A tryptophan in a loop, beside a proline and a short helix, marks the binding site on TsaE from an unclassified Gilvimarinus, the ATPase subunit of a tRNA-modifying complex. The binder is an antibody Fv. All structures and outcomes here are computed predictions, with no assay behind them.

Target sequence: MTEWSGFLENEAATVAAGRAVGRALAEHPGAISIHLAGDLGAGKTTFTRGVLQHFGHSAVKSPTYTLVEVYDLPGRSLYHFDLYRLGDPEELEYMGIRDYFGGQSLCLIEWPSRGEGILPPADIIATLAVSQSDKMQVPGRVVKLEAGSDAGSRLIARVAEQYSDYGLHQQH

Starting binder, the first template: VH: EVQLQESGPGLVKPSQSLSLTCTVTGYSISGIDFDNWLRQLPGNKLEWMGYILYGGFTRYNPSLKRRISITRDTSKNQFFLQLNSVTTEDTATYYCARFSISDDRITKYWGQGTSVTVSS VL: DIQMTQTTSSLSASLGDRVTISCRASQDIGVFLNWYQQKPDGTVKLLIYYASKLESGVPSRFSGSGSGTDYSLTISNLDQDDIATYFCQQDLKTPYTFGGGTKLEIK

The two are predicted to dock like this:
């Protein structure tokens, strides 16, 4: 399964989608890079919180000024990047983050094009958007997952299989 | 601002391969880039052909049934279309496009288009 | 595949008019609907993304609306520069698919 999408009625559904991804990541051996995209306020941080909640972390903020935040997980590390303020990809080299890639490492990366050439390419691209259809009503959101590798395809299949277990609606 | 330019032969014989180059100049907004080939067939029929991600992963329109290959040369900021075993039904205007997705918007940059005729 | 339908293939209107171009998807595509303008010389420009968001540099007399399967592009105060063919396109799911286009002529 190389692509999948889901409709998210509210914030709790966004967290639940993140938890489904976290569950799939926990079952996957090896390094995975997820690149995050979408509108301001579309729920990227809420989604990331869901991922990290699966691993027992509850306080999550985008690392806009520090560029990266590290989370200890069972037998692995998760790196949350926000590269909006990155001026030159070589700043990441200076930080020594190449040594964090591989093995069992998980990466959640916002603004990944700024780090091209140094950051791992995407295994999954996750796009979040606010639903336009509900401007006069309570707005929803959509999450779209697209594979960037064979590993990403296997994870997306796993997320899709688990999605109904969290009471979420698949986008047709 | 990103600019894209298609280049390649305007005439190709049936059963041969069509090869096109897209040259990208300028700066994308910071985001995730999908480098696409599209074509416009007779009757205003726009068809998405496929894309390549900056990491090299490709996705193709099933209608092209493995006749298509999209590759890239990141050092030259170029990406390429190869369409094998062409017929007169592949006569179209071909476009390259970079679709960029970021935190605050989507941007879709299109090339100017290049006419390709498949004929004897 | 998701089929995109623009039932009106051509439209004629006067300068200053307000027109609405319709697009229907064969299934729910949520917010993943784009509108493009193709000028007579073949150049293509994004007008609207996420169904209703105006691209930078596009005049505010363009607007998009709709959800689920039914979408509209509205052009207010028609100008000579609006002579073009307008396409809707879904990017929820590959293959990305386009409507058949609506050609706008100003009389």
């Amino acid at each position: 399964m190389t692509e999948w999408s889901g409709f998210l009625e509210n914030e709790a559904a966004t967290v639940a989608a993140g938890r489904a991804v976290g569950r799939a990541l926990a079952e996957h051996p090896g390094a995975i890079s997820i690149h995050l995209a979408g509108d301001l306020g579309a729920g990227k941080t809420t989604f990331t919180r869901g991922v990290l909640q699966h691993f027992g972390h509850s306080a999550v903020k985008s690392p806009t000024y520090t560029l990266v935040e590290v989370y200890d997980l069972p037998g692995r590390s998760l790196y949350h990047f926000d590269l909006y303020r990155l001026g030159d990809p070589e700043e990441l080299e200076y930080m020594g983050i190449r040594d964090y890639f591989g093995g069992q490492s998980l990466c959640l990366i916002e603004w990944p094009s700024r780090g091209e050439g140094i950051l791992p390419p995407a295994d999954i691209i996750a796009t979040l958007a606010v639903s336009q259809s509900d401007k006069m009503q309570v707005p929803g959101r959509v999450v779209k997952l697209e594979a960037g590798s064979d590993a990403g395809s296997r994870l997306i299949a796993r997320v899709a299989e688990q999605y109904s277990d969290y009471g979420l609606h698949q986008q047709h | 601002e990103v600019q894209l330019q298609e280049s390649g032969p305007g005439l190709v014989k049936p059963s041969q391969s069509l090869s096109l180059t897209c040259t990208v100049t300028g700066y994308s907004i910071s985001g995730i880039d999908f480098d696409n080939w599209l074509r416009q067939l007779p009757g205003n029929k726009l068809e998405w052909m496929g894309y390549i991600l900056y990491g090299g992963f490709t996705r193709y329109n099933p209608s092209l049934k493995r006749r298509i290959s999209i590759t890239r040369d990141t050092s030259k900021n170029q990406f390429f279309l190869q369409l094998n075993s062409v017929t007169t039904e592949d006569t179209a205007t071909y476009y390259c496009a970079r679709f960029s997705i970021s935190d605050d918007r989507i941007t879709k940059y299109w090339g100017q288009g290049t006419s390709v005729t498949v004929s004897s | 595949d998701i089929q995109m339908t623009q039932t009106t293939s051509s439209l004629s209107a006067s300068l200053g008019d307000r027109v609405t171009i319709s697009c229907r998807a064969s299934q729910d595509i949520g917010v993943f609907l784009n509108w493009y303008q193709q000028k007579p010389d073949g150049t293509v420009k994004l007008l609207i993304y996420y169904a209703s968001k105006l691209e930078s540099g596009v005049p505010s007399r363009f607007s998009g609306s709709g959800s689920g399967t039914d979408y509209s592009l509205t052009i207010s105060n028609l100008d000579q520069d609006d002579i073009a063919t307008y396409f809707c396109q879904q990017d929820l799911k590959t293959p990305y698919t386009f409507g058949g286009g609506t050609k706008l002529e100003i009389k």

HC and LC mark the binder's heavy and light chains, each numbered sequentially. Residues without a chain label are the target's.

## Design 1

Problem: What does HC L53H do to the interaction?

Solution: It is predicted to loosen it, so the template stays. In CDR-H2, leucine grazes I125, A147 and G148, while histidine rests only on G148. HC R59 gains a salt bridge to E3, but HC F34 leaves E146. This largely nonpolar patch may prefer leucine.

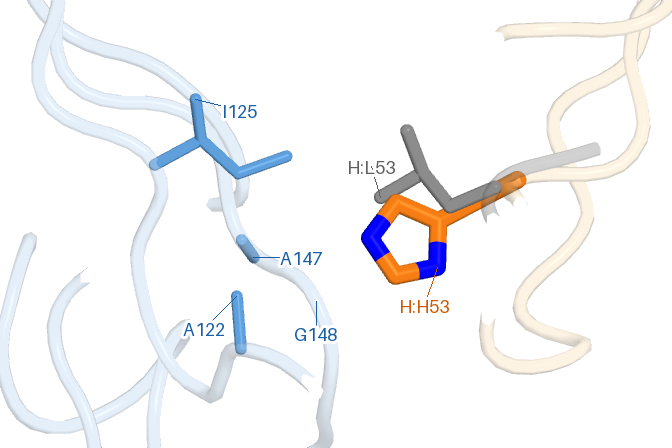
HC L53H near I125, A147 and G148, with old side chains gray, new ones orange and target residues blue. Each close-up shows one of several predicted models, with close polar atoms joined by dashes; the text follows the consensus of the predictions, so the two can differ.

## Design 2

Problem: Is LC T94R a gain or a loss?

Solution: A large predicted loss. This CDR-L3 threonine hydrogen-bonds to E3 through both backbone and side chain. Arginine yields no reliable pose despite its complementary charge, perhaps because it is too long for that close fit.

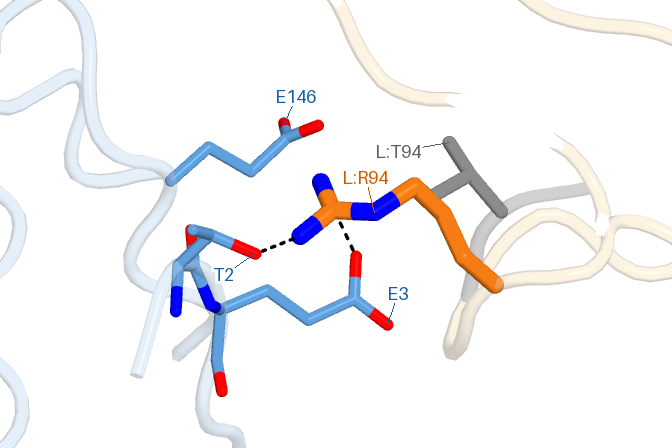
LC T94R near T2, E3 and E146.

## Design 3

Problem: Does HC S30W + LC F32Y bind worse than the template?

Solution: Yes, far worse in the prediction, with no dependable placement. HC S30 only brushes S113, whereas LC F32 lies against V142 and K144. Either the added bulk or the new hydroxyl could be responsible.

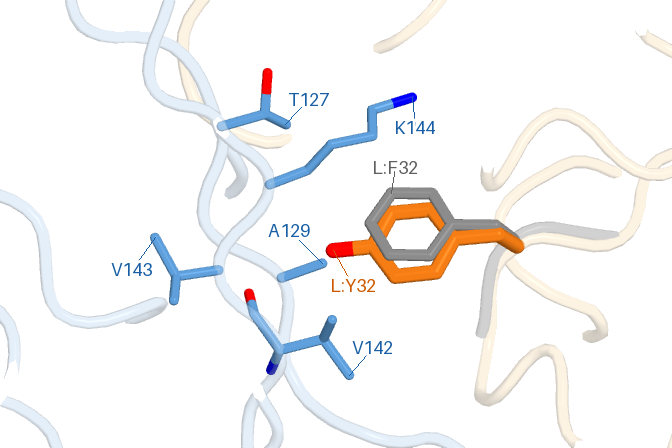
LC F32Y near V142 and K144, on the template's pose.

## Design 4

Problem: How does HC S30W + HC Y54K + LC F32I affect the interaction?

Solution: The modelled interaction loosens sharply and the pose becomes uncertain. HC Y54 has no stable contact to lose, but LC F32 gives up the ring covering V142 and K144. HC S30W recurs, so it remains a suspect too.

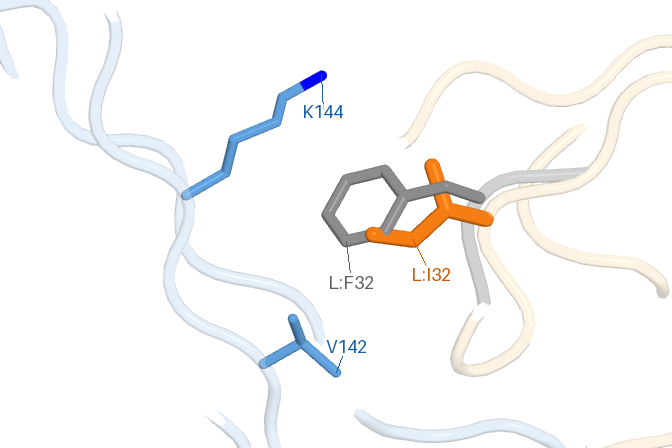
LC F32I near V142 and K144, on the template's pose.

## Design 5

Problem: Does LC Y50A + LC T94D help or hurt?

Solution: It hurts predicted binding badly, leaving no settled pose. Alanine removes the CDR-L2 ring resting on A129, and aspartate brings a negative charge toward E3. Either could explain the loss.

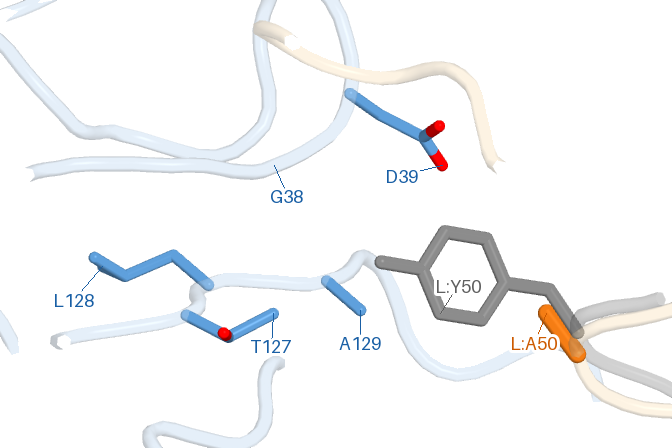
LC Y50A near D39 and A129, on the template's pose.

## Design 6

Problem: Is HC L53G + HC Y54F + LC K93R a weaker binder?

Solution: Yes, predicted to be much weaker, with no trustworthy pose. HC L53 skims I125, A147 and G148, LC K93 skims E3, and HC Y54 has no lasting partner. Such light contacts hardly explain it, though glycine may make CDR-H2 too flexible.

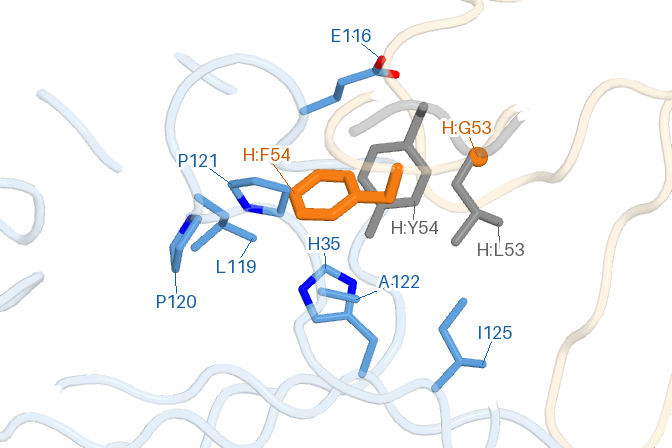
HC L53G + HC Y54F near P121 and I125, on the template's pose.

## Design 7

Problem: What happens with HC F57R + LC L92W + LC Y96L?

Solution: Computed binding falls steeply and the placement is unclear. The changes disturb HC F57 lying along A147, G148 and S149, LC L92 against Q171, and the LC Y96 hydrogen bond to E146. Their effects cannot be separated here.

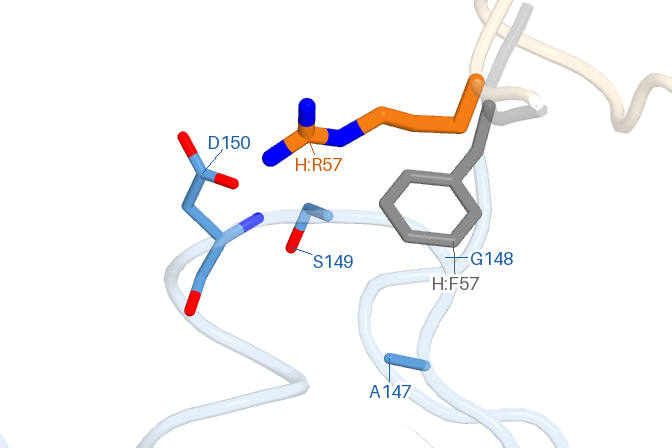
HC F57R near A147, G148 and S149, on the template's pose.

## Design 8

Problem: Is HC G55R + LC G30V + LC F32L a gain or a loss?

Solution: A heavy predicted loss, without a credible pose. HC G55 sits lightly by P121 and LC G30 by Q171, and both grow side chains. LC F32 again loses its ring on V142 and K144, though never as a lone change.

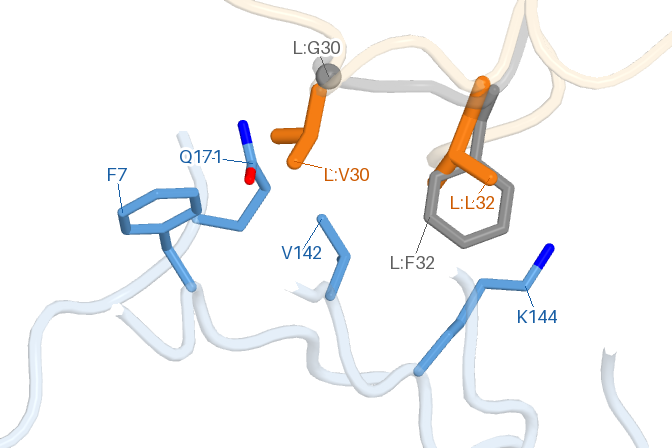
LC G30V + LC F32L near V142, K144 and Q171, on the template's pose.

## Design 9

Problem: Does HC G31V bind worse than the template?

Solution: No, it is predicted to bind better and becomes the template. The CDR-H1 glycine only grazes S113, whereas valine nestles against H35, P112, S113 and E116. A compact hydrophobic side chain seems to fill empty space beside the helix.

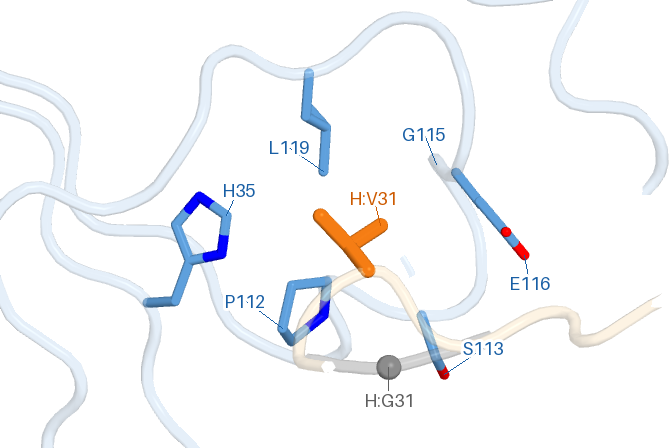
HC G31V near H35, P112, S113 and E116, with the old binder on the new pose.

## Design 10

Problem: What does HC I29N + HC S30Y + HC G55W do to the interaction?

Solution: It is predicted to loosen it greatly. HC N29 and HC Y30 remain marginal near E116. HC W55 reaches P121 and A122 and hydrogen-bonds to the G148 backbone, but HC Y54 leaves P121 and HC D103 trades its backbone bond with D39 for one with K44. The tryptophan may be displacing its neighbours.

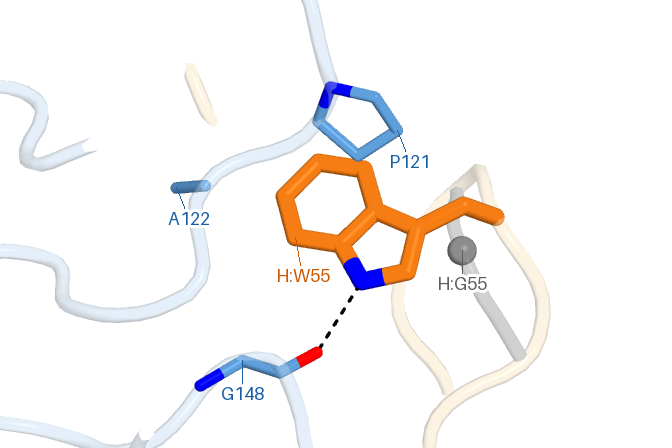
HC G55W near P121, A122 and G148.

## Design 11

Problem: Does HC G55M help or hurt?

Solution: It hurts modelled binding severely, and no firm pose emerges. This lone change implicates the glycine beside P121. Since arginine and tryptophan also appear here in large losses, CDR-H2 probably needs glycine's small size or backbone freedom.

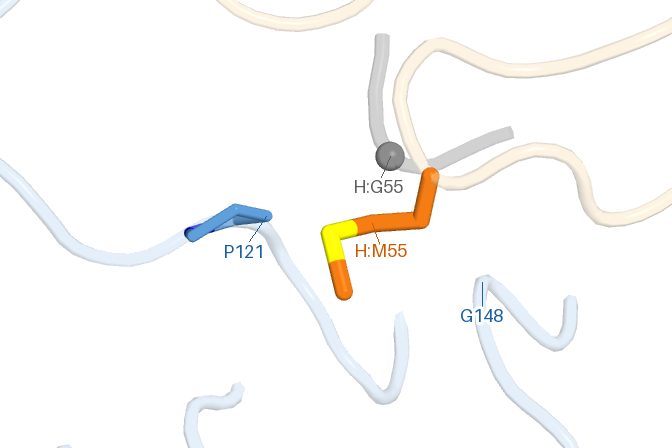
HC G55M near P121 and G148.

## Design 12

Problem: Is HC I29W + HC D104R + LC V31S a weaker binder?

Solution: Yes, far weaker by prediction, with its placement unresolved. HC I29 brushes the helix at S113, and LC V31 the strand at V130. HC D104, in CDR-H3, leans on W111. Reversing its charge near K44 is a plausible but unisolated cause.

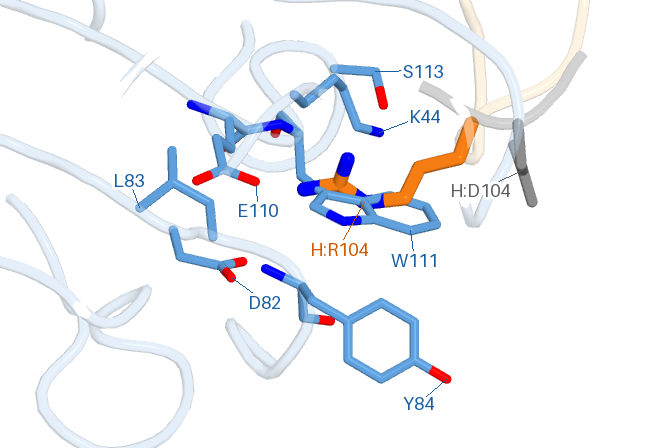
HC D104R near K44 and W111, on the template's pose.

## Design 13

Problem: How does HC F34R + LC G30L affect the interaction?

Solution: It is predicted to tighten it, and both changes enter the template. HC R34 replaces ring contacts at I125 and E146 with a salt bridge to E146. LC L30 reaches V142 and Q171, where glycine only skimmed S131. E146 also gains a hydrogen bond from HC Y51 and loses that from LC Y96. Charge pairing and hydrophobic contact may both contribute.

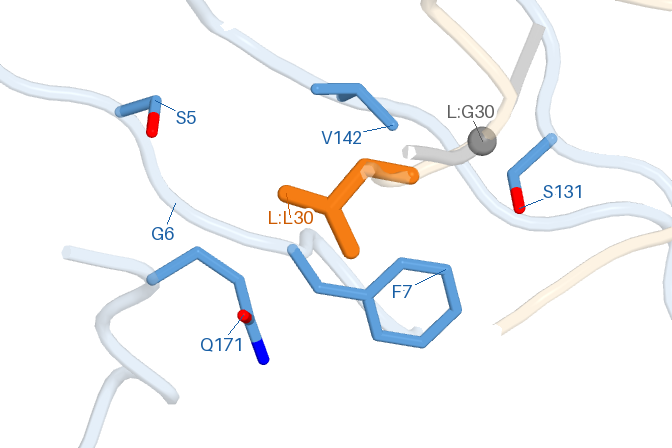
LC G30L near S131, V142 and Q171.

## Design 14

Problem: Is LC V31I a gain or a loss?

Solution: Seemingly a wash for predicted binding, so the template stays. Valine brushes V130, S131 and Q132, while isoleucine settles on V142. Losing the HC V31 contact with P112 and the HC Y51 bond to E146 may offset that.

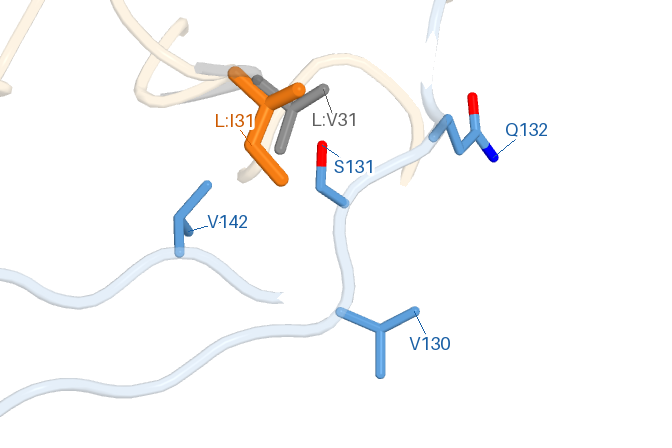
LC V31I near V130, S131, Q132 and V142.

## Design 15

Problem: Does LC L92N bind worse than the template?

Solution: No, about the same in the prediction, and it is set aside. Leucine grazes E3, S5 and K144, while asparagine hydrogen-bonds to S5. LC L30 gains S5 and G6, but HC Y51 releases E146, apparently an even trade.

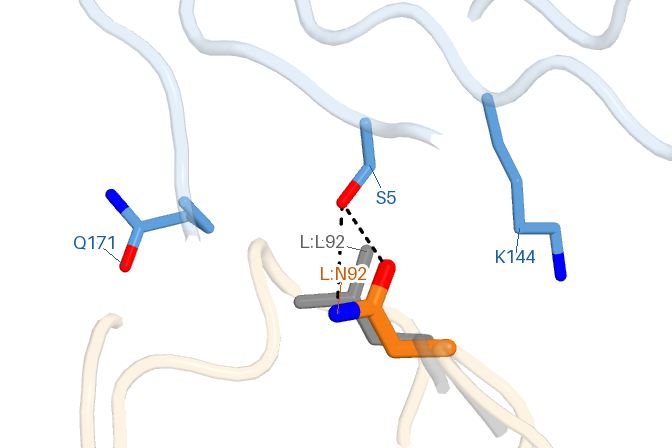
LC L92N near S5 and K144.

## Design 16

Problem: What does HC I106V + LC V31I + LC L92N do to the interaction?

Solution: The modelled interaction tightens, and this becomes the template. LC I31 rests on V142 and LC N92 bonds to S5, as each does alone. HC 106, in CDR-H3, has no regular contact as either residue. The LC changes may cooperate, or HC V106 may act indirectly; the contacts do not decide.

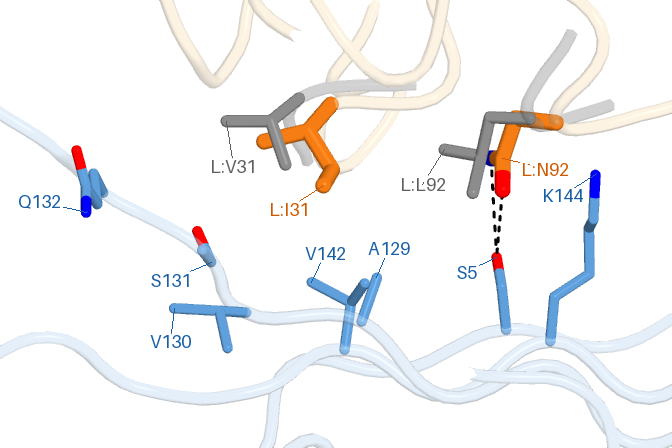
LC V31I + LC L92N near S5 and V142.

## Design 17

Problem: Does HC I32V + LC Y96L help or hurt?

Solution: Neither, as predicted binding holds, and the template stays. HC V32 keeps isoleucine's contact with S113. Leucine removes the LC Y96 hydrogen bond to E146, present again in this template. That bond seems dispensable, perhaps because HC R34 already engages E146.

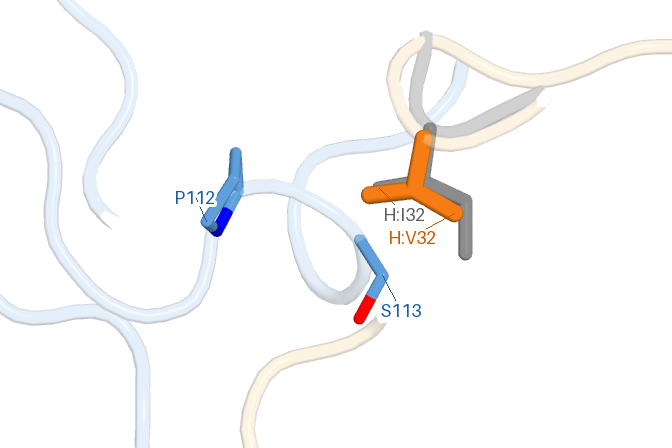
HC I32V near P112 and S113.

## What the target wants

Design 16 is the best overall, predicted to bind far better than the start. It carries HC G31V + HC F34R + HC I106V + LC G30L + LC V31I + LC L92N.

Final sequence: VH: EVQLQESGPGLVKPSQSLSLTCTVTGYSISVIDRDNWLRQLPGNKLEWMGYILYGGFTRYNPSLKRRISITRDTSKNQFFLQLNSVTTEDTATYYCARFSISDDRVTKYWGQGTSVTVSS VL: DIQMTQTTSSLSASLGDRVTISCRASQDILIFLNWYQQKPDGTVKLLIYYASKLESGVPSRFSGSGSGTDYSLTISNLDQDDIATYFCQQDNKTPYTFGGGTKLEIK

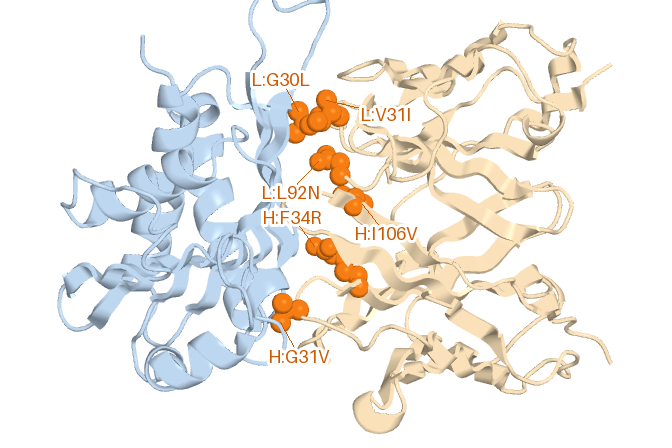
The final complex, with the target pale blue, the binder pale orange and changed side chains as orange spheres.

The predictions favor a compact hydrophobic residue at HC 31 against H35 and P112, the best-isolated gain. They also favor, in combination, arginine at HC 34 for E146 and nonpolar side chains at LC 30 and LC 31 around V142. Small hydrogen-bonding residues suit LC 94 at E3 and LC 92 at S5.

The modelled interface also rests on rings at LC F32, LC Y50 and HC F57, on HC R59 pairing with E3, and on acidic HC D103 and HC D104 by K44 and W111, though none is tested alone. HC 32 and LC 96 appear more tolerant.

The predictions argue most clearly against replacing HC G55, putting arginine at LC 94 or putting histidine at HC 53. Bulky aromatics at HC 30 appear only in large losses, always alongside other changes.